The starting design is a 65-residue minibinder of three helices, set against a DUF6193 family natural product biosynthesis protein from an unclassified Streptomyces. Nothing here is measured: the structures and all effects on binding are predictions.

Target (possibly one domain of the protein): MESIEEEAGSADESVAAKWADVLSCDPDLIDRAVPRTAYSHLSLRQFYPMVGHGVLFLRRSTRWPYARDVATAYPLFKGGYRVFRDSDRTELGEVDTVEEAYALIAAHLPDDCGRPSR

Starting binder: SSLREKIRVMRKELRRILRRYGPENDEIRRQVYEVFAVVYDPNDLEAAEELFERLQEVVKEFKSQ

In silico complex, binder last:
């Protein structure tokens, strides 16, 4: 009789679990308005969220290589956000609010956007 | 492995660069934060080599400052 549990989750489970973690994370790690605003856009919920140094990154893959073609809202020293697509080093704009930043990100998604692939 | 150690050393150098130059330089913060957000599988040599190359590029760009 086997007693071995299945390995931890698939890519879809990892994305859903990661959003739950990011939405409830310590506000000292990131302004919670950032992931909450990102999550308010249905088109962004399918991407894998990653938080580092107060920045939310959205990835189309949970594994290397990341496409890096979903833009990131980088907080500016003096306030506001620089919205930048790292894959082709394109600045989409500088905006004053998180709402403006994620509207701009959602408007410039890659043509073949969808769930992160494995 | 020596590649994993090289990656660790490069990340340490990037933290030093970030601490020294980052507070008022949005471009330094952007590049360093992006490369730190890379998650790699230590068993995937191709991914690890590419990460190391990207780390080196960022360090090279800012170390001469």
């Amino acid at each position: 009789m086997e007693s071995i549990e299945e390995e931890a989750g698939s890519a879809d489970e990892s994305v859903a679990a990661k959003w739950a973690d990011v939405l409830s994370c310590d506000p000292d790690l990131i302004d919670r308005a950032v992931p909450r605003t990102a999550y308010s856009h249905l088109s962004l919920r399918q991407f894998y969220p990653m938080v580092g140094h107060g920045v939310l990154f959205l990835r189309r893959s949970t594994r290397w290589p990341y496409a890096r073609d979903v833009a990131t809202a980088y907080p500016l020293f003096k306030g506001g956000y620089r919205v930048f697509r790292d894959s082709d080093r394109t600045e989409l704009g500088e905006v004053d609010t998180v709402e403006e930043a994620y509207a701009l990100i959602a408007a410039h998604l890659p043509d073949d956007c969808g769930r992160p692939s494995r | 492995s020596s590649l994993r150690e090289k990656i660790r050393v490069m990340r340490k150098e990037l933290r030093r660069i970030l601490r020294r130059y980052g507070p008022e330089n949005d471009e330094i913060r952007r590049q360093v934060y992006e490369v730190f957000a890379v998650v790699y599988d230590p068993n995937d040599l191709e991914a690890a080599e590419e990460l190391f190359e990207r780390l080196q590029e960022v360090v090279k760009e800012f170390k001469s400052q």

The binder lays helix 2 across the target's strands and neighbouring loops. Its Arg30 rests on target Tyr74 and Phe84, Tyr33 and Phe36 meet target His53, and Ala37 sits on target Phe57. Binder Glu34 pairs with target Arg59 and Arg68, while helix 3 leans on target Trp64. Each step is compared with the reference, meaning the best design up to that point.

Step 1 changes Arg29 to Ile and Arg30 to Gly, and the predicted result is a large setback. In the starting design, these helix 2 arginines reach the target separately: Arg29 hydrogen bonds to the backbone of Pro75, and Arg30 covers Tyr74 and Phe84 while pairing with Asp86. The variant cannot be placed reliably. Lost contacts and glycine's weak helix preference could both contribute.

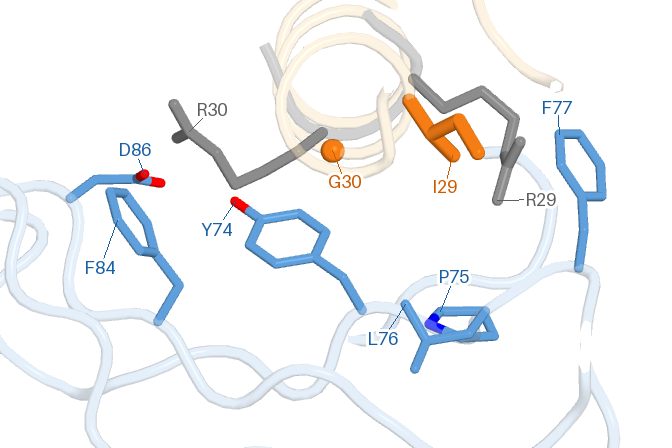
Arg29 to Ile and Arg30 to Gly near target Tyr74, Pro75, Phe84 and Asp86, with old side chains gray, new ones orange and target residues blue. Each close-up shows one of several predicted models, with close polar atoms joined by dashes; only those that persist from model to model count as bonds in the text.

Step 2 is Ala47 to Gly, and predicted binding is greatly improved. The helix 3 alanine lies against target Trp64, which glycine only grazes. The binder shifts: Asp26 leaves target Leu76 and Phe77 for a salt bridge with Arg82, and Tyr33 reaches target Phe57. Removing the methyl group may let helix 2 settle better. This becomes the reference.

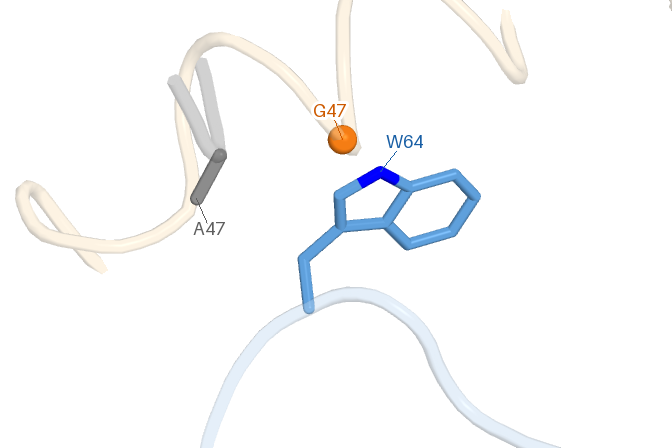
Ala47 to Gly beside target Trp64, with the old binder laid onto the new pose.

For step 3, Glu34 to Leu with Arg54 to Leu, the computed call is a heavy loss. Glu34 in helix 2 forms salt bridges with target Arg59 and Arg68, whereas Arg54 in helix 3 sits near the like charge of Arg68. No dependable pose emerges. Leaving the target's arginines without their acidic partner plausibly outweighs any relief from repulsion, though neither swap is tested alone.

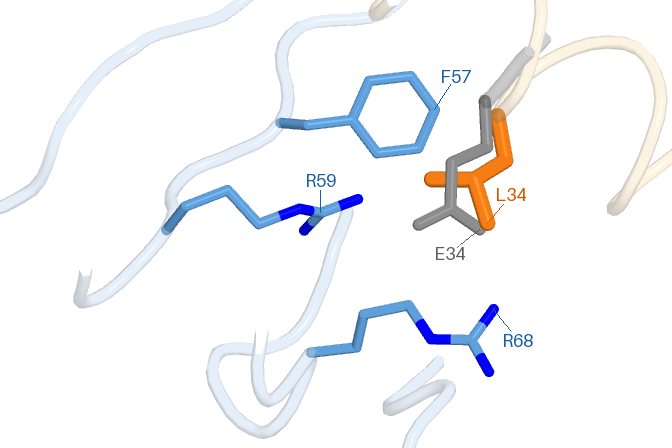
Glu34 to Leu with target Phe57, Arg59 and Arg68.

Step 4 pairs Arg30 to Lys with Ala37 to Ser, and the binding outlook is predicted to be strongly negative. Lysine still lies on target Tyr74 and Phe84 but misses the salt bridge to Asp86. Serine, further along helix 2, keeps target Met50 and Phe57 but loses Val51, and the pose moves. Either swap could be responsible.

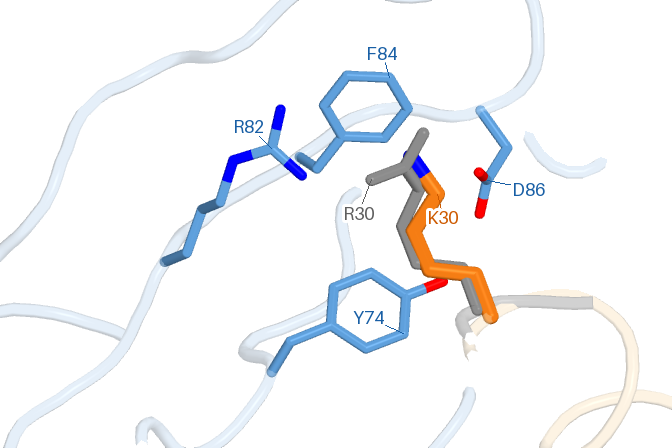
Arg30 to Lys with target Tyr74, Arg82, Phe84 and Asp86.

Following step 5, Glu24 to Lys and Leu51 to Ile, the binder is expected to bind more strongly. Position 24 in helix 1 has no lasting target contact either way, and isoleucine in helix 3 rests on target Trp64 as leucine does. Elsewhere, binder Glu27 gains a salt bridge to target Arg89 and Tyr40 meets target Leu29. The swapped residues' own contacts do not explain the gain. Both are carried forward.

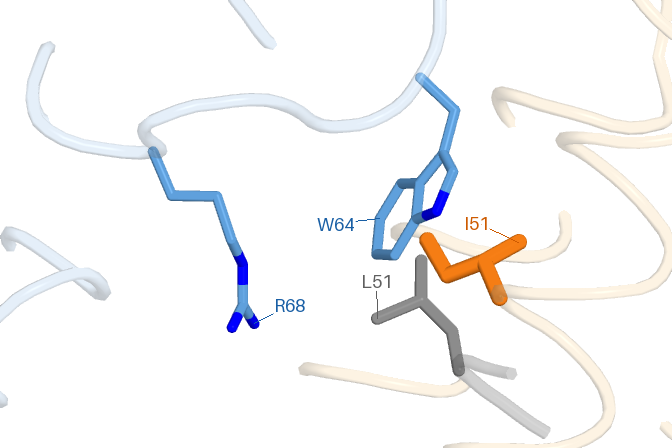
Leu51 to Ile with target Trp64 and Arg68.

With Glu34 to Gln and Asp41 to Glu in step 6, the modelled complex is likely looser than the reference. Glutamine trades salt bridges with target Arg59 and Arg68 for hydrogen bonds to Arg68, Tyr74 and Asp86. The longer Glu41, in the binder's loop, reaches target Lys18, Tyr48 and Met50. These additions apparently fail to compensate, which suggests that the charge at position 34 matters.

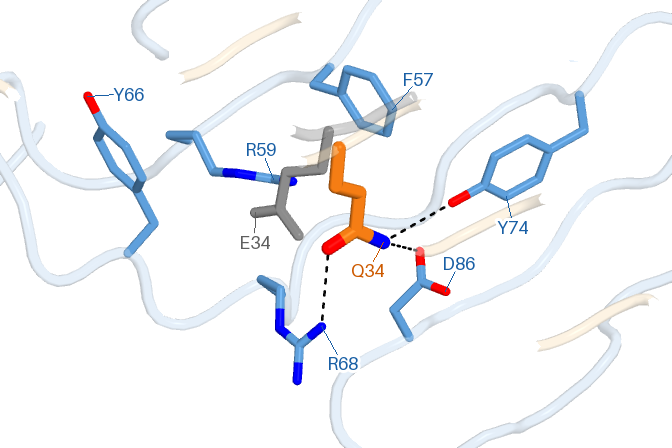
Glu34 to Gln among target Phe57, Arg59, Arg68, Tyr74 and Asp86.

Step 7, Val38 to Leu and Tyr40 to Asn, comes out as a predicted improvement. At this end of helix 2, leucine keeps valine's contact with target Met50 and extends to Tyr66. Asparagine gives up tyrosine's contact with target Leu29 for a hydrogen bond to the backbone of Val51. Better nonpolar coverage and the backbone bond may both help, even though binder Glu34 loses its bridge to target Arg59. The pair joins the reference.

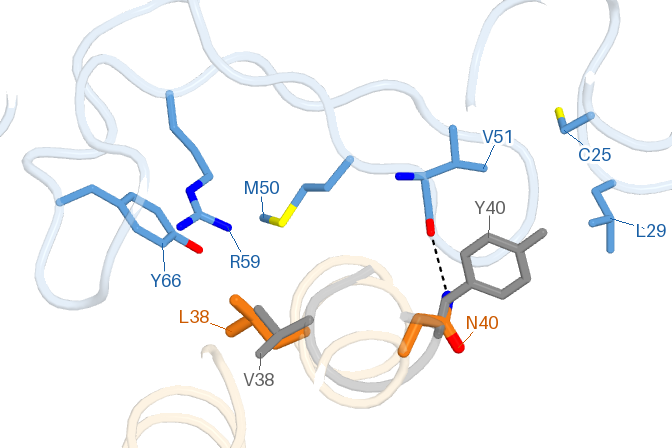
Val38 to Leu and Tyr40 to Asn near target Leu29, Met50, Val51 and Tyr66.

In step 8, Leu18 to Phe and Glu53 to Arg, predicted binding holds steady. Phenylalanine in helix 1 sits against target His53 just as leucine does, and binder position 53 in helix 3 has no persistent target contact with either charge. The His53 site seems to accept either bulky nonpolar group. The reference stays.

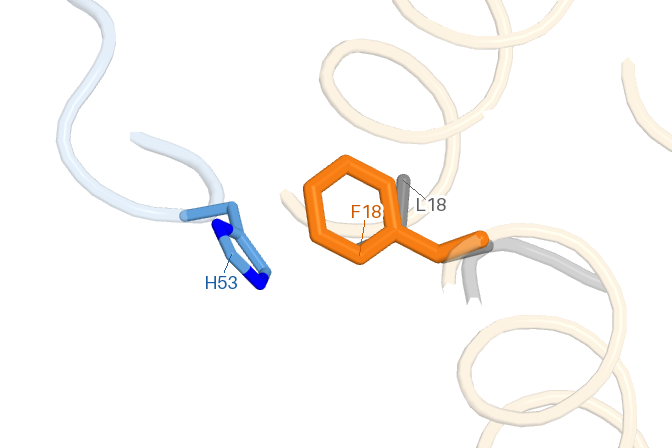
Leu18 to Phe beside target His53.

The computed call for step 9, Leu18 to Ala with Arg30 to Gly, is a large loss. Alanine no longer reaches target His53. Glycine merely brushes target Phe57 and Tyr74, giving up the arginine's cover of Phe84 and its bridge to Asp86. Both swaps strip side chains from the interface, so their shares cannot be separated.

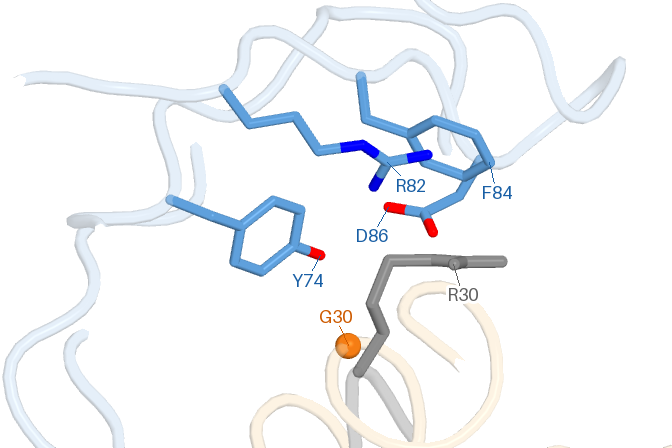
Arg30 to Gly with target Tyr74, Arg82, Phe84 and Asp86.

Step 10 is Lys60 to Arg, with a neutral predicted outlook. Neither side chain engages the target from this spot in helix 3, and the charge is conserved, so little change makes sense. The reference keeps lysine.

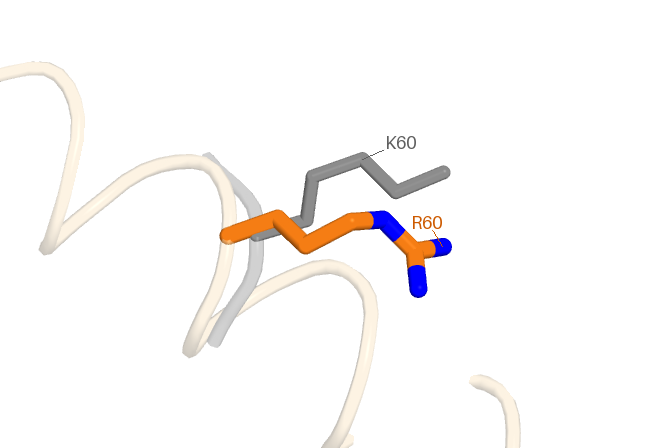
Lys60 to Arg, with no target residue close enough to be drawn.

After Ala37 to Arg and Asp44 to Ser in step 11, the binder is predicted to bind far more weakly. Ala37 nestles among target Met50, Val51 and Phe57, and Asp44 in helix 3 pairs with target Arg59. The variant has no trustworthy placement. Arginine probably crowds the alanine's site and brings positive charge near Arg59, just as serine removes that residue's partner.

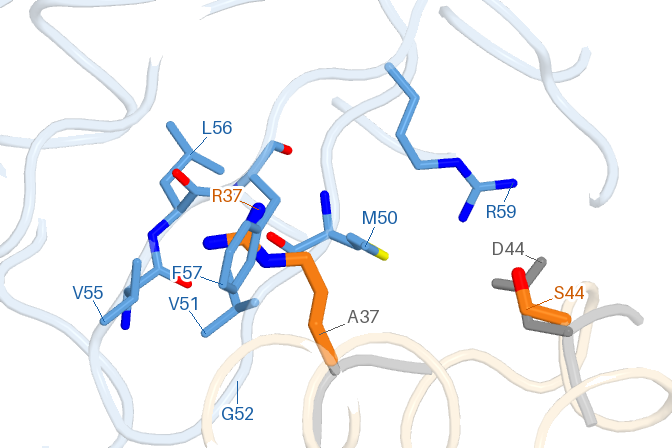
Ala37 to Arg and Asp44 to Ser near target Met50, Val51, Phe57 and Arg59, with the variant laid onto the earlier design's pose.

With Glu27 to Gln and Glu50 to His in step 12, the modelled complex is likely no different in strength from the reference. Glutamine in helix 2 loses the salt bridge to target Arg89. Histidine in helix 3 stays against target Trp64 without the glutamate's hydrogen bond. Both polar links appear dispensable, and neither swap is kept.

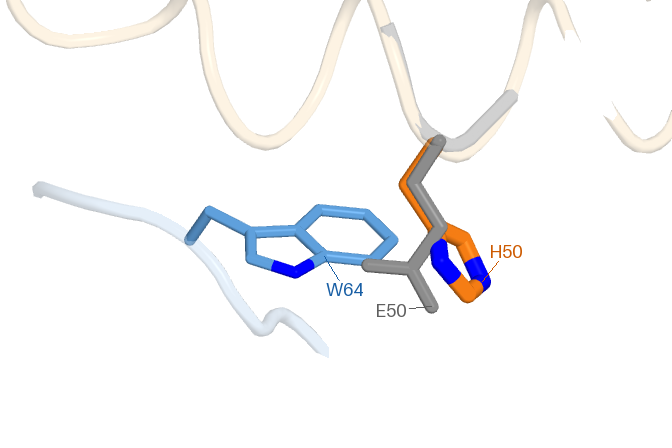
Glu50 to His beside target Trp64.

Step 13, Ala37 to Ser alone, is a large predicted setback. Serine keeps target Phe57 and hydrogen bonds to Arg59, but lets go of Met50 and Val51. Binder Asn40 also loses its bond to the target backbone. Even a small hydroxyl seems to suit this snug, nonpolar site poorly, and this swap could account for step 4 without any penalty from lysine.

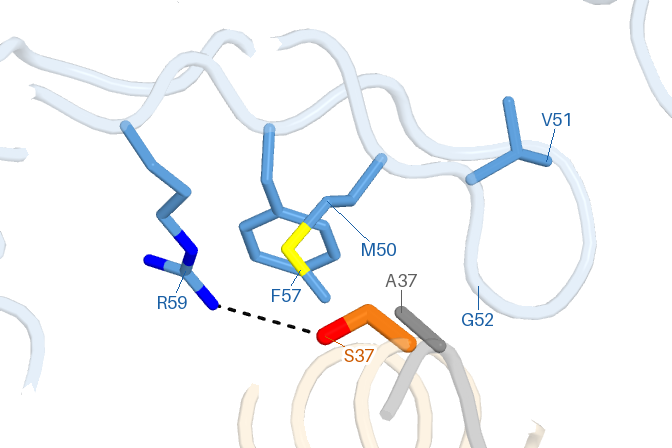
Ala37 to Ser with target Met50, Val51, Phe57 and Arg59.

In step 14, Ala37 to Glu, predicted binding is greatly worsened. Alanine's fit against target Met50, Val51 and Phe57 gives way to a complex with no reliable pose, despite the target arginines nearby. With serine and arginine also faring badly, the likely problem is added size or polarity, whatever the charge.

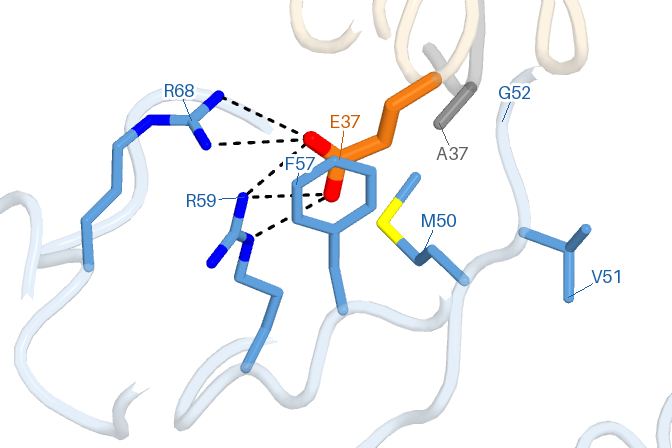
Ala37 to Glu with target Met50, Val51, Phe57, Arg59 and Arg68.

For step 15, Phe36 to Tyr and Leu38 to Glu, the computed call is a loss. Tyrosine retains the contacts with target Gly52 and His53. Glutamate still lies on target Met50 and Tyr66 and adds a hydrogen bond to the latter, while binder Glu34 replaces Asp44 as the partner of target Arg59. Placing a charge against methionine may be costly, but the tyrosine cannot be ruled out.

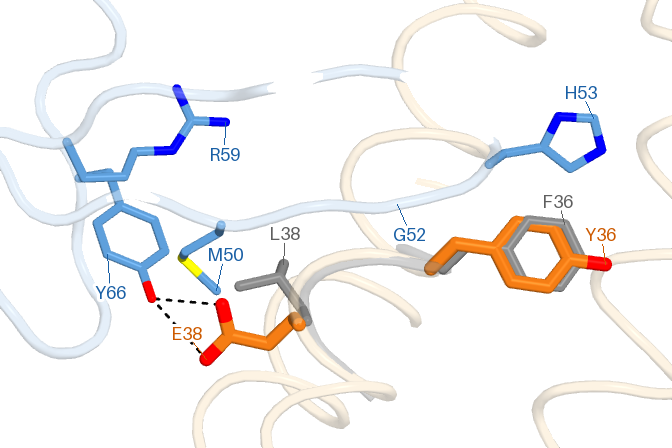
Leu38 to Glu and Phe36 to Tyr near target Met50, Gly52, His53 and Tyr66.

Step 16, Leu18 to Lys, has a negative predicted outlook. Lysine stays on target His53 and adds a hydrogen bond, yet binder Ala37 loses touch with target Val51, and binder Asp41 loses its bond to target Tyr48. Since phenylalanine appears tolerated here, the position probably prefers nonpolar bulk to a charged tip.

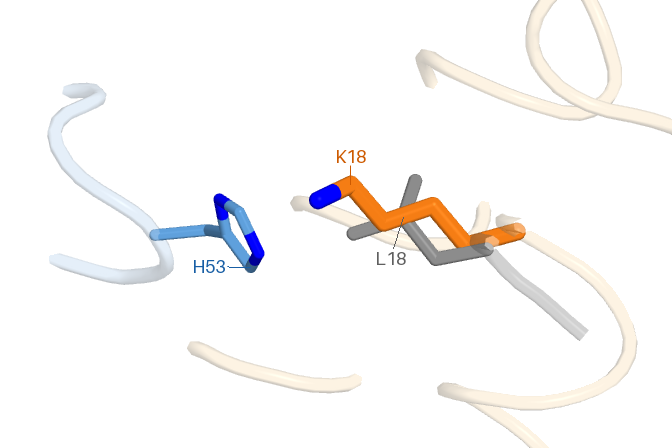
Leu18 to Lys beside target His53.

Following Arg30 to Ala and Leu38 to Trp in step 17, binding is expected to be much weaker. Alanine keeps only target Tyr74, losing Phe84 and Asp86, and binder Asp26 parts from target Arg82. Tryptophan adds contact with target Arg63 and a hydrogen bond to Tyr66. The result fits the other losses involving Arg30, although the large ring may carry its own cost.

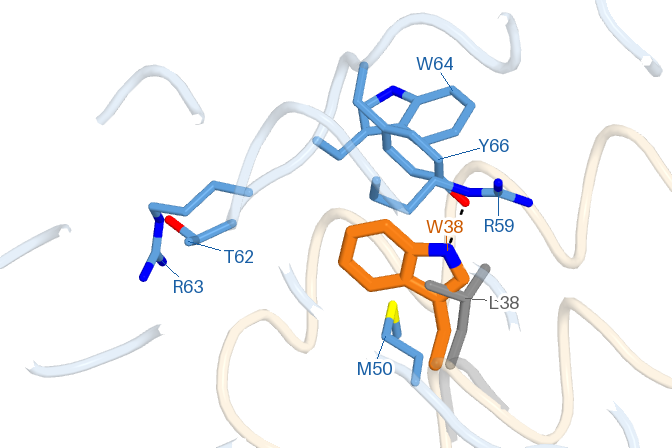
Leu38 to Trp among target Met50, Arg59, Arg63, Trp64 and Tyr66.

With Pro23 to Glu and Asp26 to Glu in step 18, the modelled complex is likely tighter than the reference. At the end of helix 1, Glu23 reaches target Phe77, where proline has no stable contact. Glu26 in helix 2 keeps the salt bridge to target Arg82 and also lies along its side chain. Binder Arg29 meets target Phe77 and Glu34 regains target Arg59, while Arg30 loses its bridge to target Asp86. The longer side chains may together seat this edge better, and both are kept.

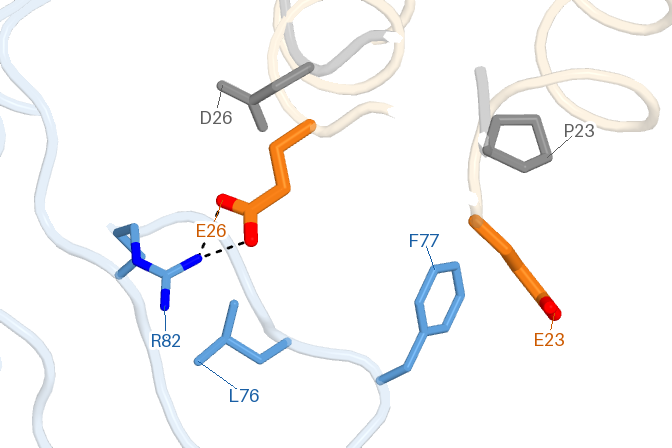
Asp26 to Glu and Pro23 to Glu near target Leu76, Phe77 and Arg82.

That variant is the best overall, with a confidently modelled interface and predicted binding far better than the start. It carries Glu23, Lys24, Glu26, Leu38, Asn40, Gly47 and Ile51.

Final binder: SSLREKIRVMRKELRRILRRYGEKNEEIRRQVYEVFALVNDPNDLEGAEEIFERLQEVVKEFKSQ

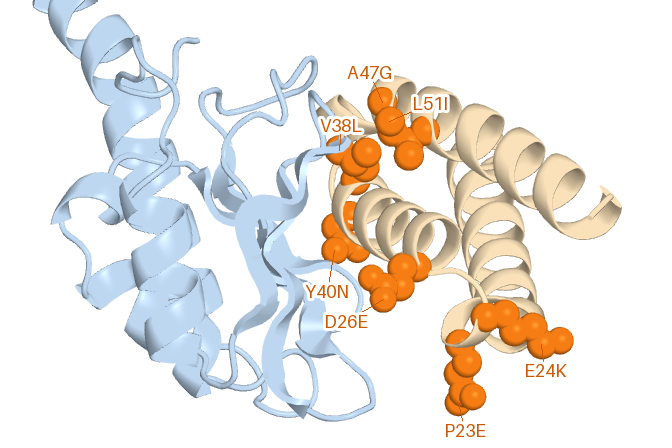
The whole final complex, with the target pale blue, the binder pale orange and the side chains that differ from the start as orange spheres.

For this target, the predictions favor a binder whose helix 2 carries the interface, with a small, nonpolar alanine at position 37 against target Met50 and Phe57. They favor an acid at 34 facing target Arg59 and Arg68, and arginine at 30 over target Tyr74 and Phe84, although neither position is changed alone. Arg30's packing may matter more than its salt bridge, which the best design lacks. Around target His53, they favor keeping binder Tyr33 and Phe36 along with a bulky nonpolar residue at 18.

Toward the edges, they favor glycine at 47 near target Trp64. With credit shared within each pair, they also favor Leu38 on target Tyr66 with Asn40 bonding to the target backbone, Glu23 and Glu26 by target Phe77 and Arg82, and Lys24 with Ile51. What they disfavor is a larger or polar residue at 37, lysine at 18, and combinations that shorten Arg30, neutralize Glu34 or put an acid at 38. An extra hydrogen bond is no guarantee of a predicted gain, as several of the poorer variants make one.